The target is a bacterial thioredoxin domain-containing protein, possibly a single domain of it: MFEGFKEVTDKDFYKAVMMNPKPSVVVFTDPNNPANEQIKPILEKYQKLYGDKIDFFYMDVTKNTSFEDFGIFNFPAILYFRDTMELDRHDFIPTEEMVEQAIKRLLRMV

The starting design is a 69-residue minibinder: SEARREREALLNFLDIIFQFNVERLLREAGGSGSEEERRQIGELIVKLVRARLRKIREAEAADAAEDAQ

The site on the target takes in helical residues Tyr14, Val17, Met18, Thr65, Ser66, Glu68, Asp69 and Phe70, loop residues Gly71, Phe73 and Thr84, and strand residues Glu86 and Arg89. The binder meets it with two helices. All structures, and the effect of every change, are inferred by computation rather than measured. Each design is compared with the best so far, the reference, which at first is the starting sequence.

The first design puts isoleucine in place of binder Asn21, which lies against target Phe70 and hydrogen-bonds to target Arg89, and tyrosine in place of Lys47, which rests on target Phe73. The predicted effect on binding is unfavorable, and the model cannot place the binder reliably. Isoleucine cannot make the hydrogen bond, but either change could be responsible.

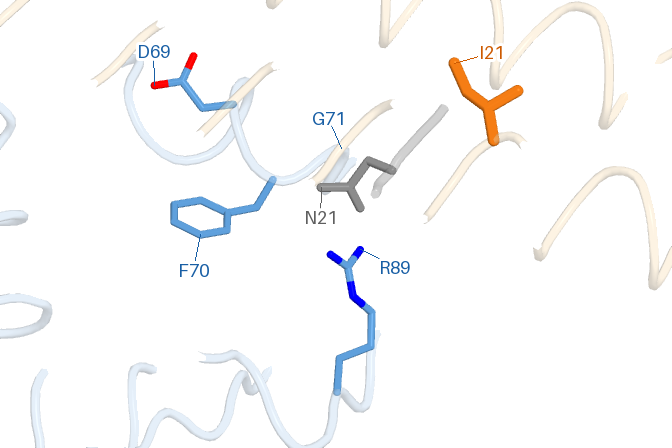
Isoleucine in place of Asn21, laid onto the earlier pose near target Phe70 and Arg89, with the old side chain gray, the new one orange and the target's residues blue. Each close-up shows one of several predicted models, with close polar atoms joined by dashes; the text counts only contacts that most of the models share.

Next, tyrosine replaces binder Phe13, which sits against target Tyr14 and Met18, and alanine replaces Arg24, which hydrogen-bonds to the backbone of target Gly71. With both, engagement will likely be impaired. No dependable pose emerges. Alanine gives up the backbone bond and tyrosine brings a hydroxyl to a greasy patch, and their effects cannot be separated.

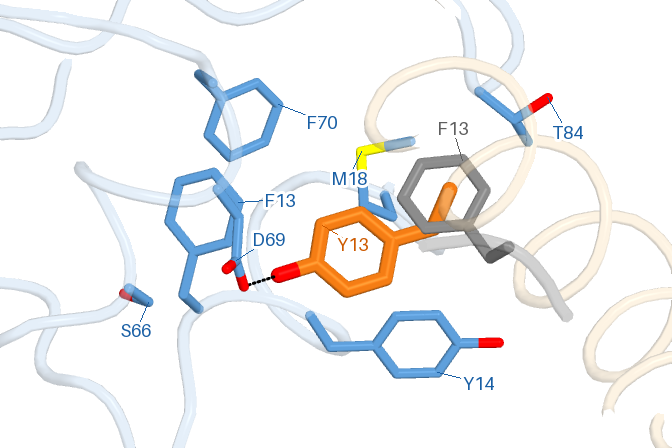
Tyrosine in place of binder Phe13, near target Tyr14, Met18 and Thr84.

On the second helix, glutamine goes in place of binder Leu44, which touches target Phe73. According to the model, this greatly increases binding, and the design becomes the reference. Glutamine lies against the same ring, so the contacts do not explain the gain. Perhaps a polar tip suits a partly exposed position better than leucine does.

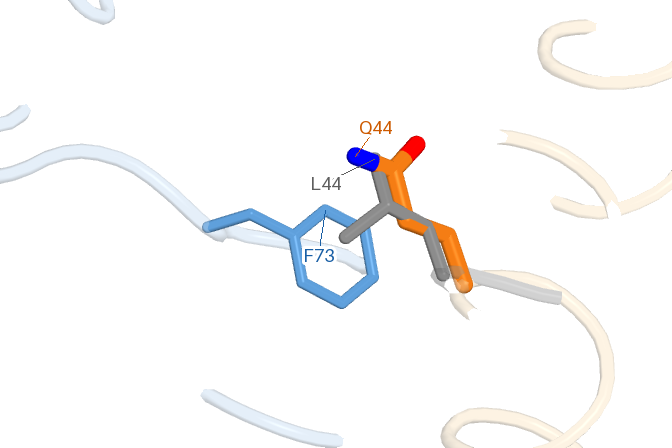
Glutamine in place of Leu44, beside target Phe73.

Binder Ile17 rests on target Phe70. When lysine takes its place, contact with the target should weaken sharply. The lysine still touches Phe70 and even adds a hydrogen bond to the backbone of target Thr84. That bond probably cannot repay the cost of drawing a charge out of water into a hydrophobic contact.

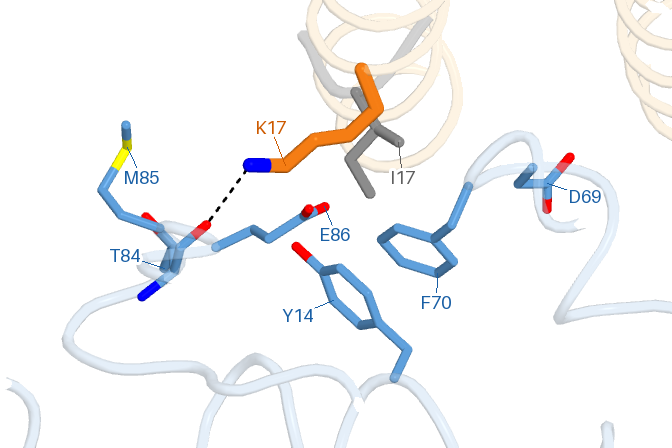
Lysine in place of Ile17, near target Phe70 and Thr84.

Another design has valine in place of binder Gln44, by target Phe73, and histidine in place of Lys55, which forms a salt bridge with target Asp69. The computed call is strongly unfavorable, with the binder's position left uncertain. Histidine is short and mostly uncharged, a poor partner for aspartate, while valine has less reach and favors helices less than glutamine. Either could account for the loss.

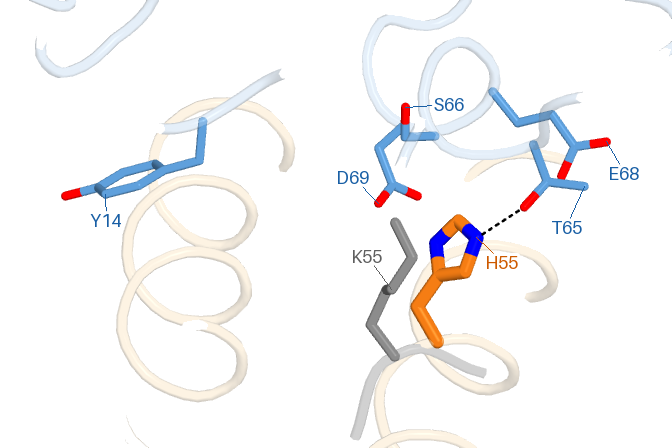
Histidine in place of Lys55, near target Glu68 and Asp69.

Binder Arg24 bonds to the Gly71 backbone while sitting close to the like charge of target Arg89. If the binder takes on phenylalanine here, engagement will likely be severely impaired. The model finds no convincing arrangement. The ring removes the charge repulsion but cannot donate a hydrogen bond, which suggests that the bond matters more.

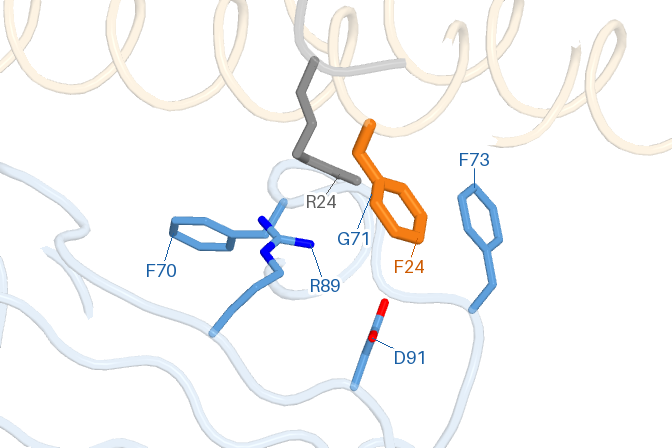
Phenylalanine in place of Arg24, near target Gly71, Phe73 and Arg89.

Histidine in place of the same Arg24 offers the target's Gly71 a different potential donor. The model has it greatly decreasing binding, again without a trustworthy pose. Being polar is apparently not enough, and the position may need arginine's length to reach the backbone.

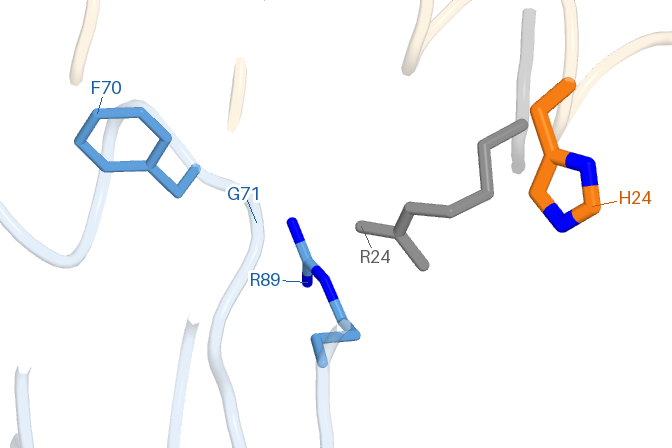
Histidine in place of Arg24, near target Gly71 and Arg89.

Leucine now replaces binder Phe13, against target Tyr14 and Met18, and tryptophan replaces Leu25, which in this reference touches target Phe73. With both applied, contact should weaken greatly. The complex is too uncertain to read. Leucine may underfill its patch, or tryptophan may crowd Phe73.

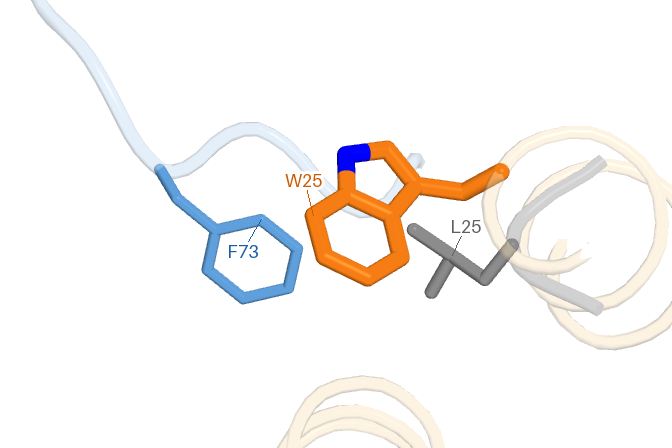
Tryptophan in place of Leu25, laid onto the earlier pose beside target Phe73.

Histidine in place of binder Arg54 alters the residue that pairs with target Glu68. The predicted effect on binding is neutral, and the reference stays. Histidine makes no persistent contact with the target, so this salt bridge seems dispensable, as solvent-exposed ion pairs often are.

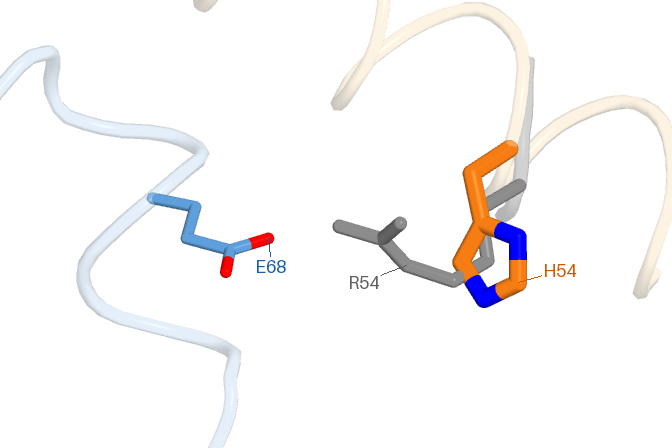
Histidine in place of Arg54, near target Glu68.

Binder Lys47 lies along target Phe73. With arginine in its place, engagement will likely be preserved, and the reference is kept. Arginine covers the same ring, and binder Arg24 now also touches target Arg89. Either long, basic side chain seems able to serve here.

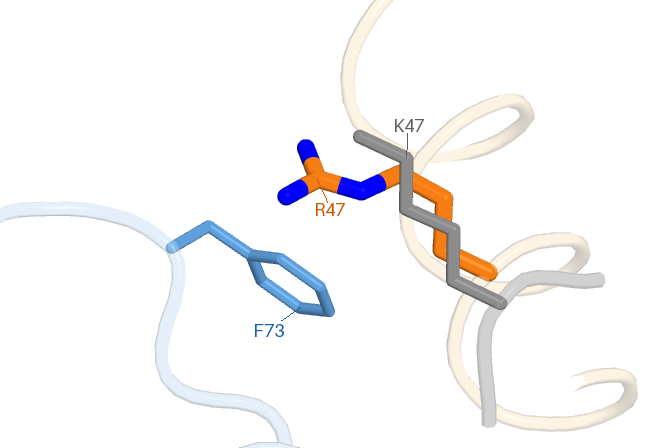
Arginine in place of Lys47, beside target Phe73.

Phenylalanine in place of binder Leu14, which abuts target Asp69, comes together with valine in place of Leu25, by target Phe73. According to the model, the pair greatly decreases binding, and no clear docking remains. A rigid ring may fit badly beside the aspartate, or valine may weaken the helix and its contact with Phe73.

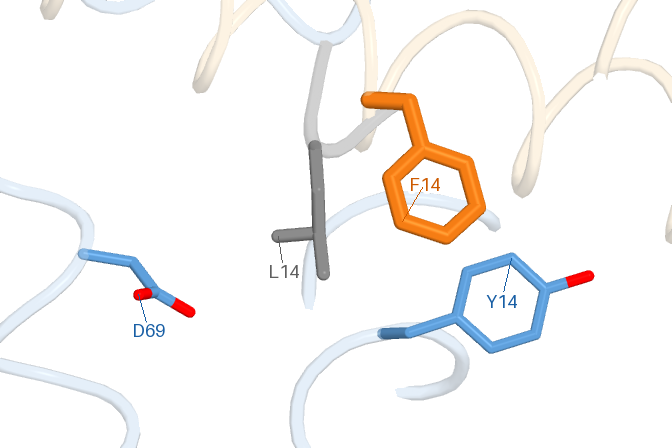
Phenylalanine in place of binder Leu14, near target Tyr14 and Asp69.

Tryptophan goes in place of binder Phe13, on target Tyr14 and Met18, and arginine in place of Lys55, the partner of target Asp69. When both are applied, contact should strengthen, and this design becomes the reference, with Gln44 retained. Tryptophan keeps both neighbors, extends to target Thr84 and hydrogen-bonds to its backbone, as an indole NH can and a phenyl ring cannot. Arginine keeps the salt bridge and also lies against Asp69. Both plausibly help, though neither is tested alone.

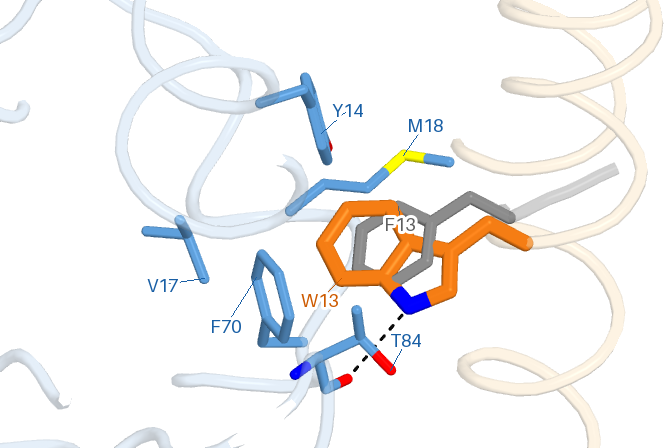
Tryptophan in place of binder Phe13, near target Tyr14, Met18 and Thr84.

In the new reference, binder Leu25 only grazes target Phe73. Arginine in its place draws an unfavorable prediction. The new side chain contacts target Gly71 and hydrogen-bonds to its backbone, while binder Arg24 loses that bond and lies against target Arg89. The bond has merely changed hands, and another positive charge now sits near Arg89, which probably explains the cost.

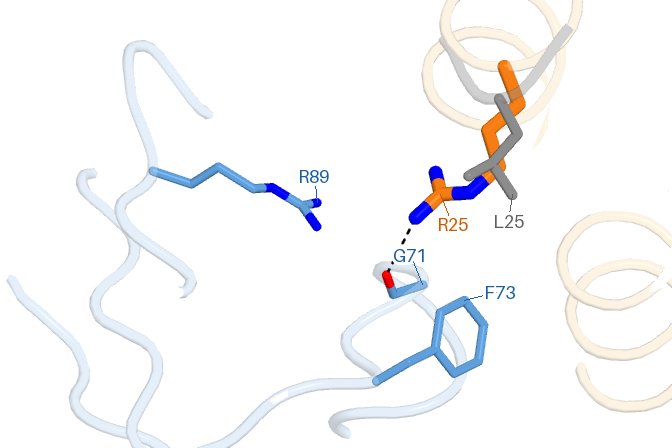
Arginine in place of Leu25, near target Gly71, Phe73 and Arg89.

Threonine in place of binder Ile17, on target Phe70, is combined with asparagine in place of Glu37, which has no lasting contact with the target. Engagement will likely be badly impaired. The model cannot settle on a pose. Threonine offers the ring less hydrophobic surface, but asparagine might equally disturb the binder's second helix.

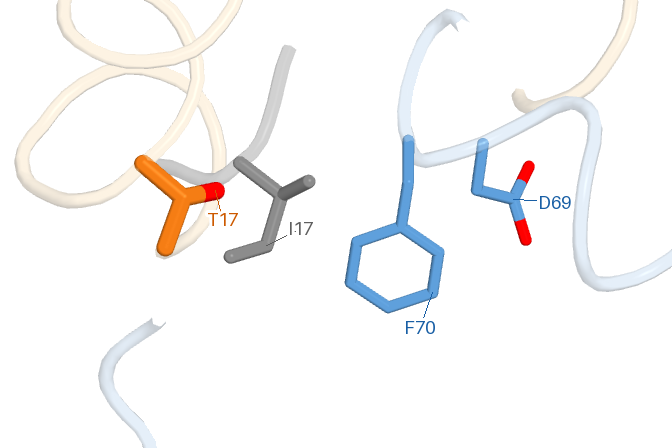
Threonine in place of Ile17, laid onto the earlier pose near target Asp69 and Phe70.

Leucine then replaces both binder Ile17 and Asn21, which share target Phe70, with Asn21 also bonding to target Arg89. In the model this greatly decreases binding and leaves the placement unresolved. Losing the hydrogen bond is a plausible cause, as in the earlier design with isoleucine at 21, though the altered branching at 17 could contribute.

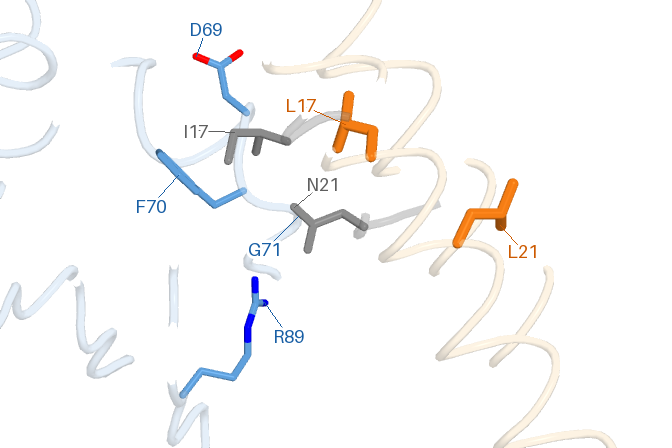
Leucines in place of Ile17 and Asn21, laid onto the earlier pose near target Phe70 and Arg89.

Threonine again replaces binder Ile17 at target Phe70, this time with glutamate in place of Arg50, which makes no regular contact with the target. Contact should persist essentially unchanged, and the reference stands. Threonine stays on Phe70, binder Phe20 comes against target Glu86, and binder Arg24 touches target Arg89. So threonine can be tolerated. Either Asn37 drove the earlier loss or Glu50 compensates here, and the contacts do not say which.

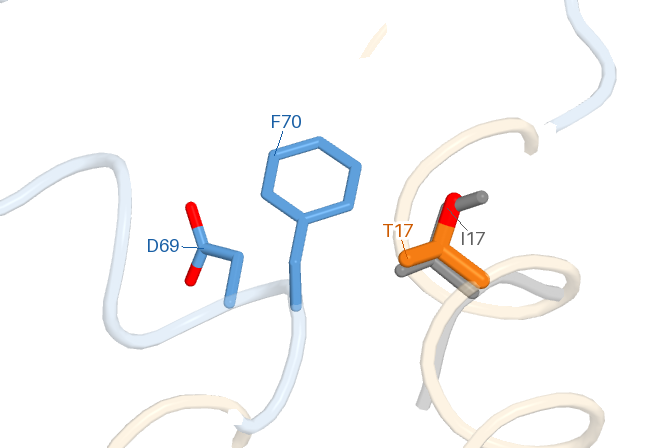
Threonine in place of Ile17, near target Asp69 and Phe70.

Histidine in place of binder Asn21 is a single change at the contact with target Phe70 and Arg89. The computed call is strongly unfavorable, and no reliable complex results. Histidine can hydrogen-bond, so asparagine's small size and amide geometry probably matter, which fits the isoleucine and leucine designs too.

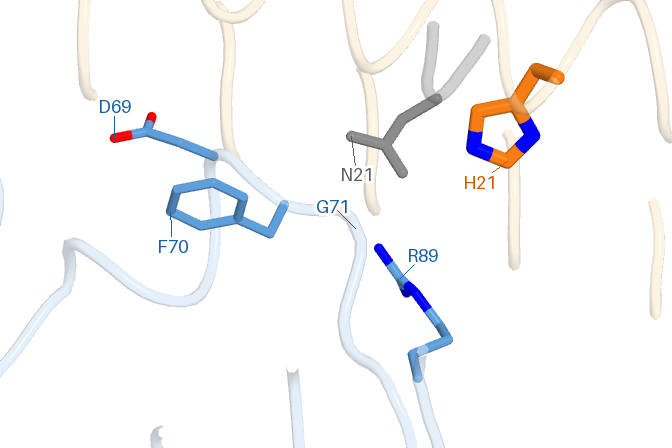
Histidine in place of Asn21, laid onto the earlier pose near target Phe70 and Arg89.

Arginine in place of binder Glu43 reverses a charge that has no stable partner on the target. Engagement will likely be preserved, and the change is not carried forward. Arginine finds no partner either, consistent with a position outside the interface.

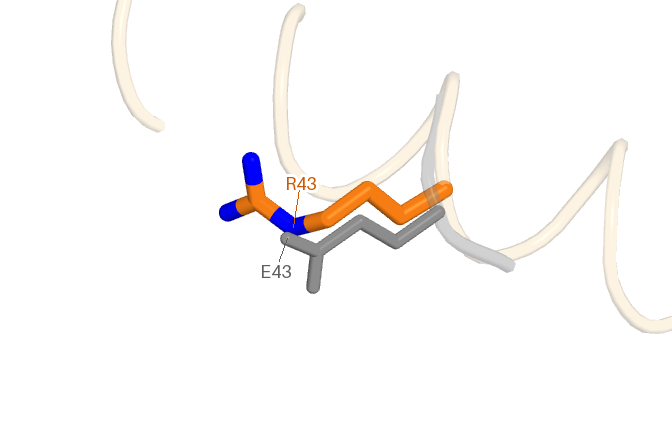
Arginine in place of Glu43, with no target residue close enough to draw.

The best design overall has tryptophan in place of Phe13, glutamine in place of Leu44 and arginine in place of Lys55. It is predicted to bind far better than the start, and its interface is modelled with confidence.

Its sequence is: SEARREREALLNWLDIIFQFNVERLLREAGGSGSEEERRQIGEQIVKLVRARLRRIREAEAADAAEDAQ

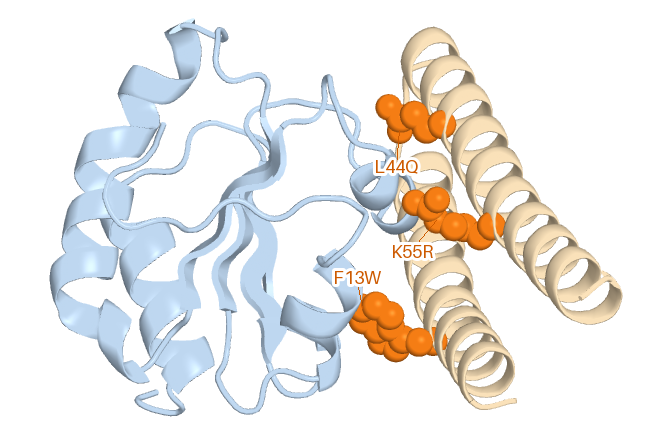
The final complex, with the target pale blue, the binder pale orange and the side chains that differ from the start as orange spheres.

On the binder's first helix, the predictions favor a large aromatic at 13, with tryptophan covering target Tyr14 and Met18 and bonding to the Thr84 backbone, while binder Leu10 and Leu14 also meet Tyr14. Target Phe70 suits a compact, uncharged residue at 17, isoleucine or, in one context, threonine. Asparagine at 21 and arginine at 24, bonding to target Arg89 and the Gly71 backbone respectively, look especially hard to replace.

On the second helix, they favor glutamine over leucine at 44 and accept lysine or arginine at 47, both positions lying against target Phe73. Binder Leu48 and Ala51 sit against target Gly71 and Glu68, and a long, basic side chain at 55 pairs with target Asp69. Positions 43 and 54 appear more forgiving. The predictions argue against lysine at 17, histidine at 21, rings at 24 and an extra positive charge at 25 near target Arg89. A new hydrogen bond does not guarantee a predicted gain when it brings a charge into an unsuitable spot.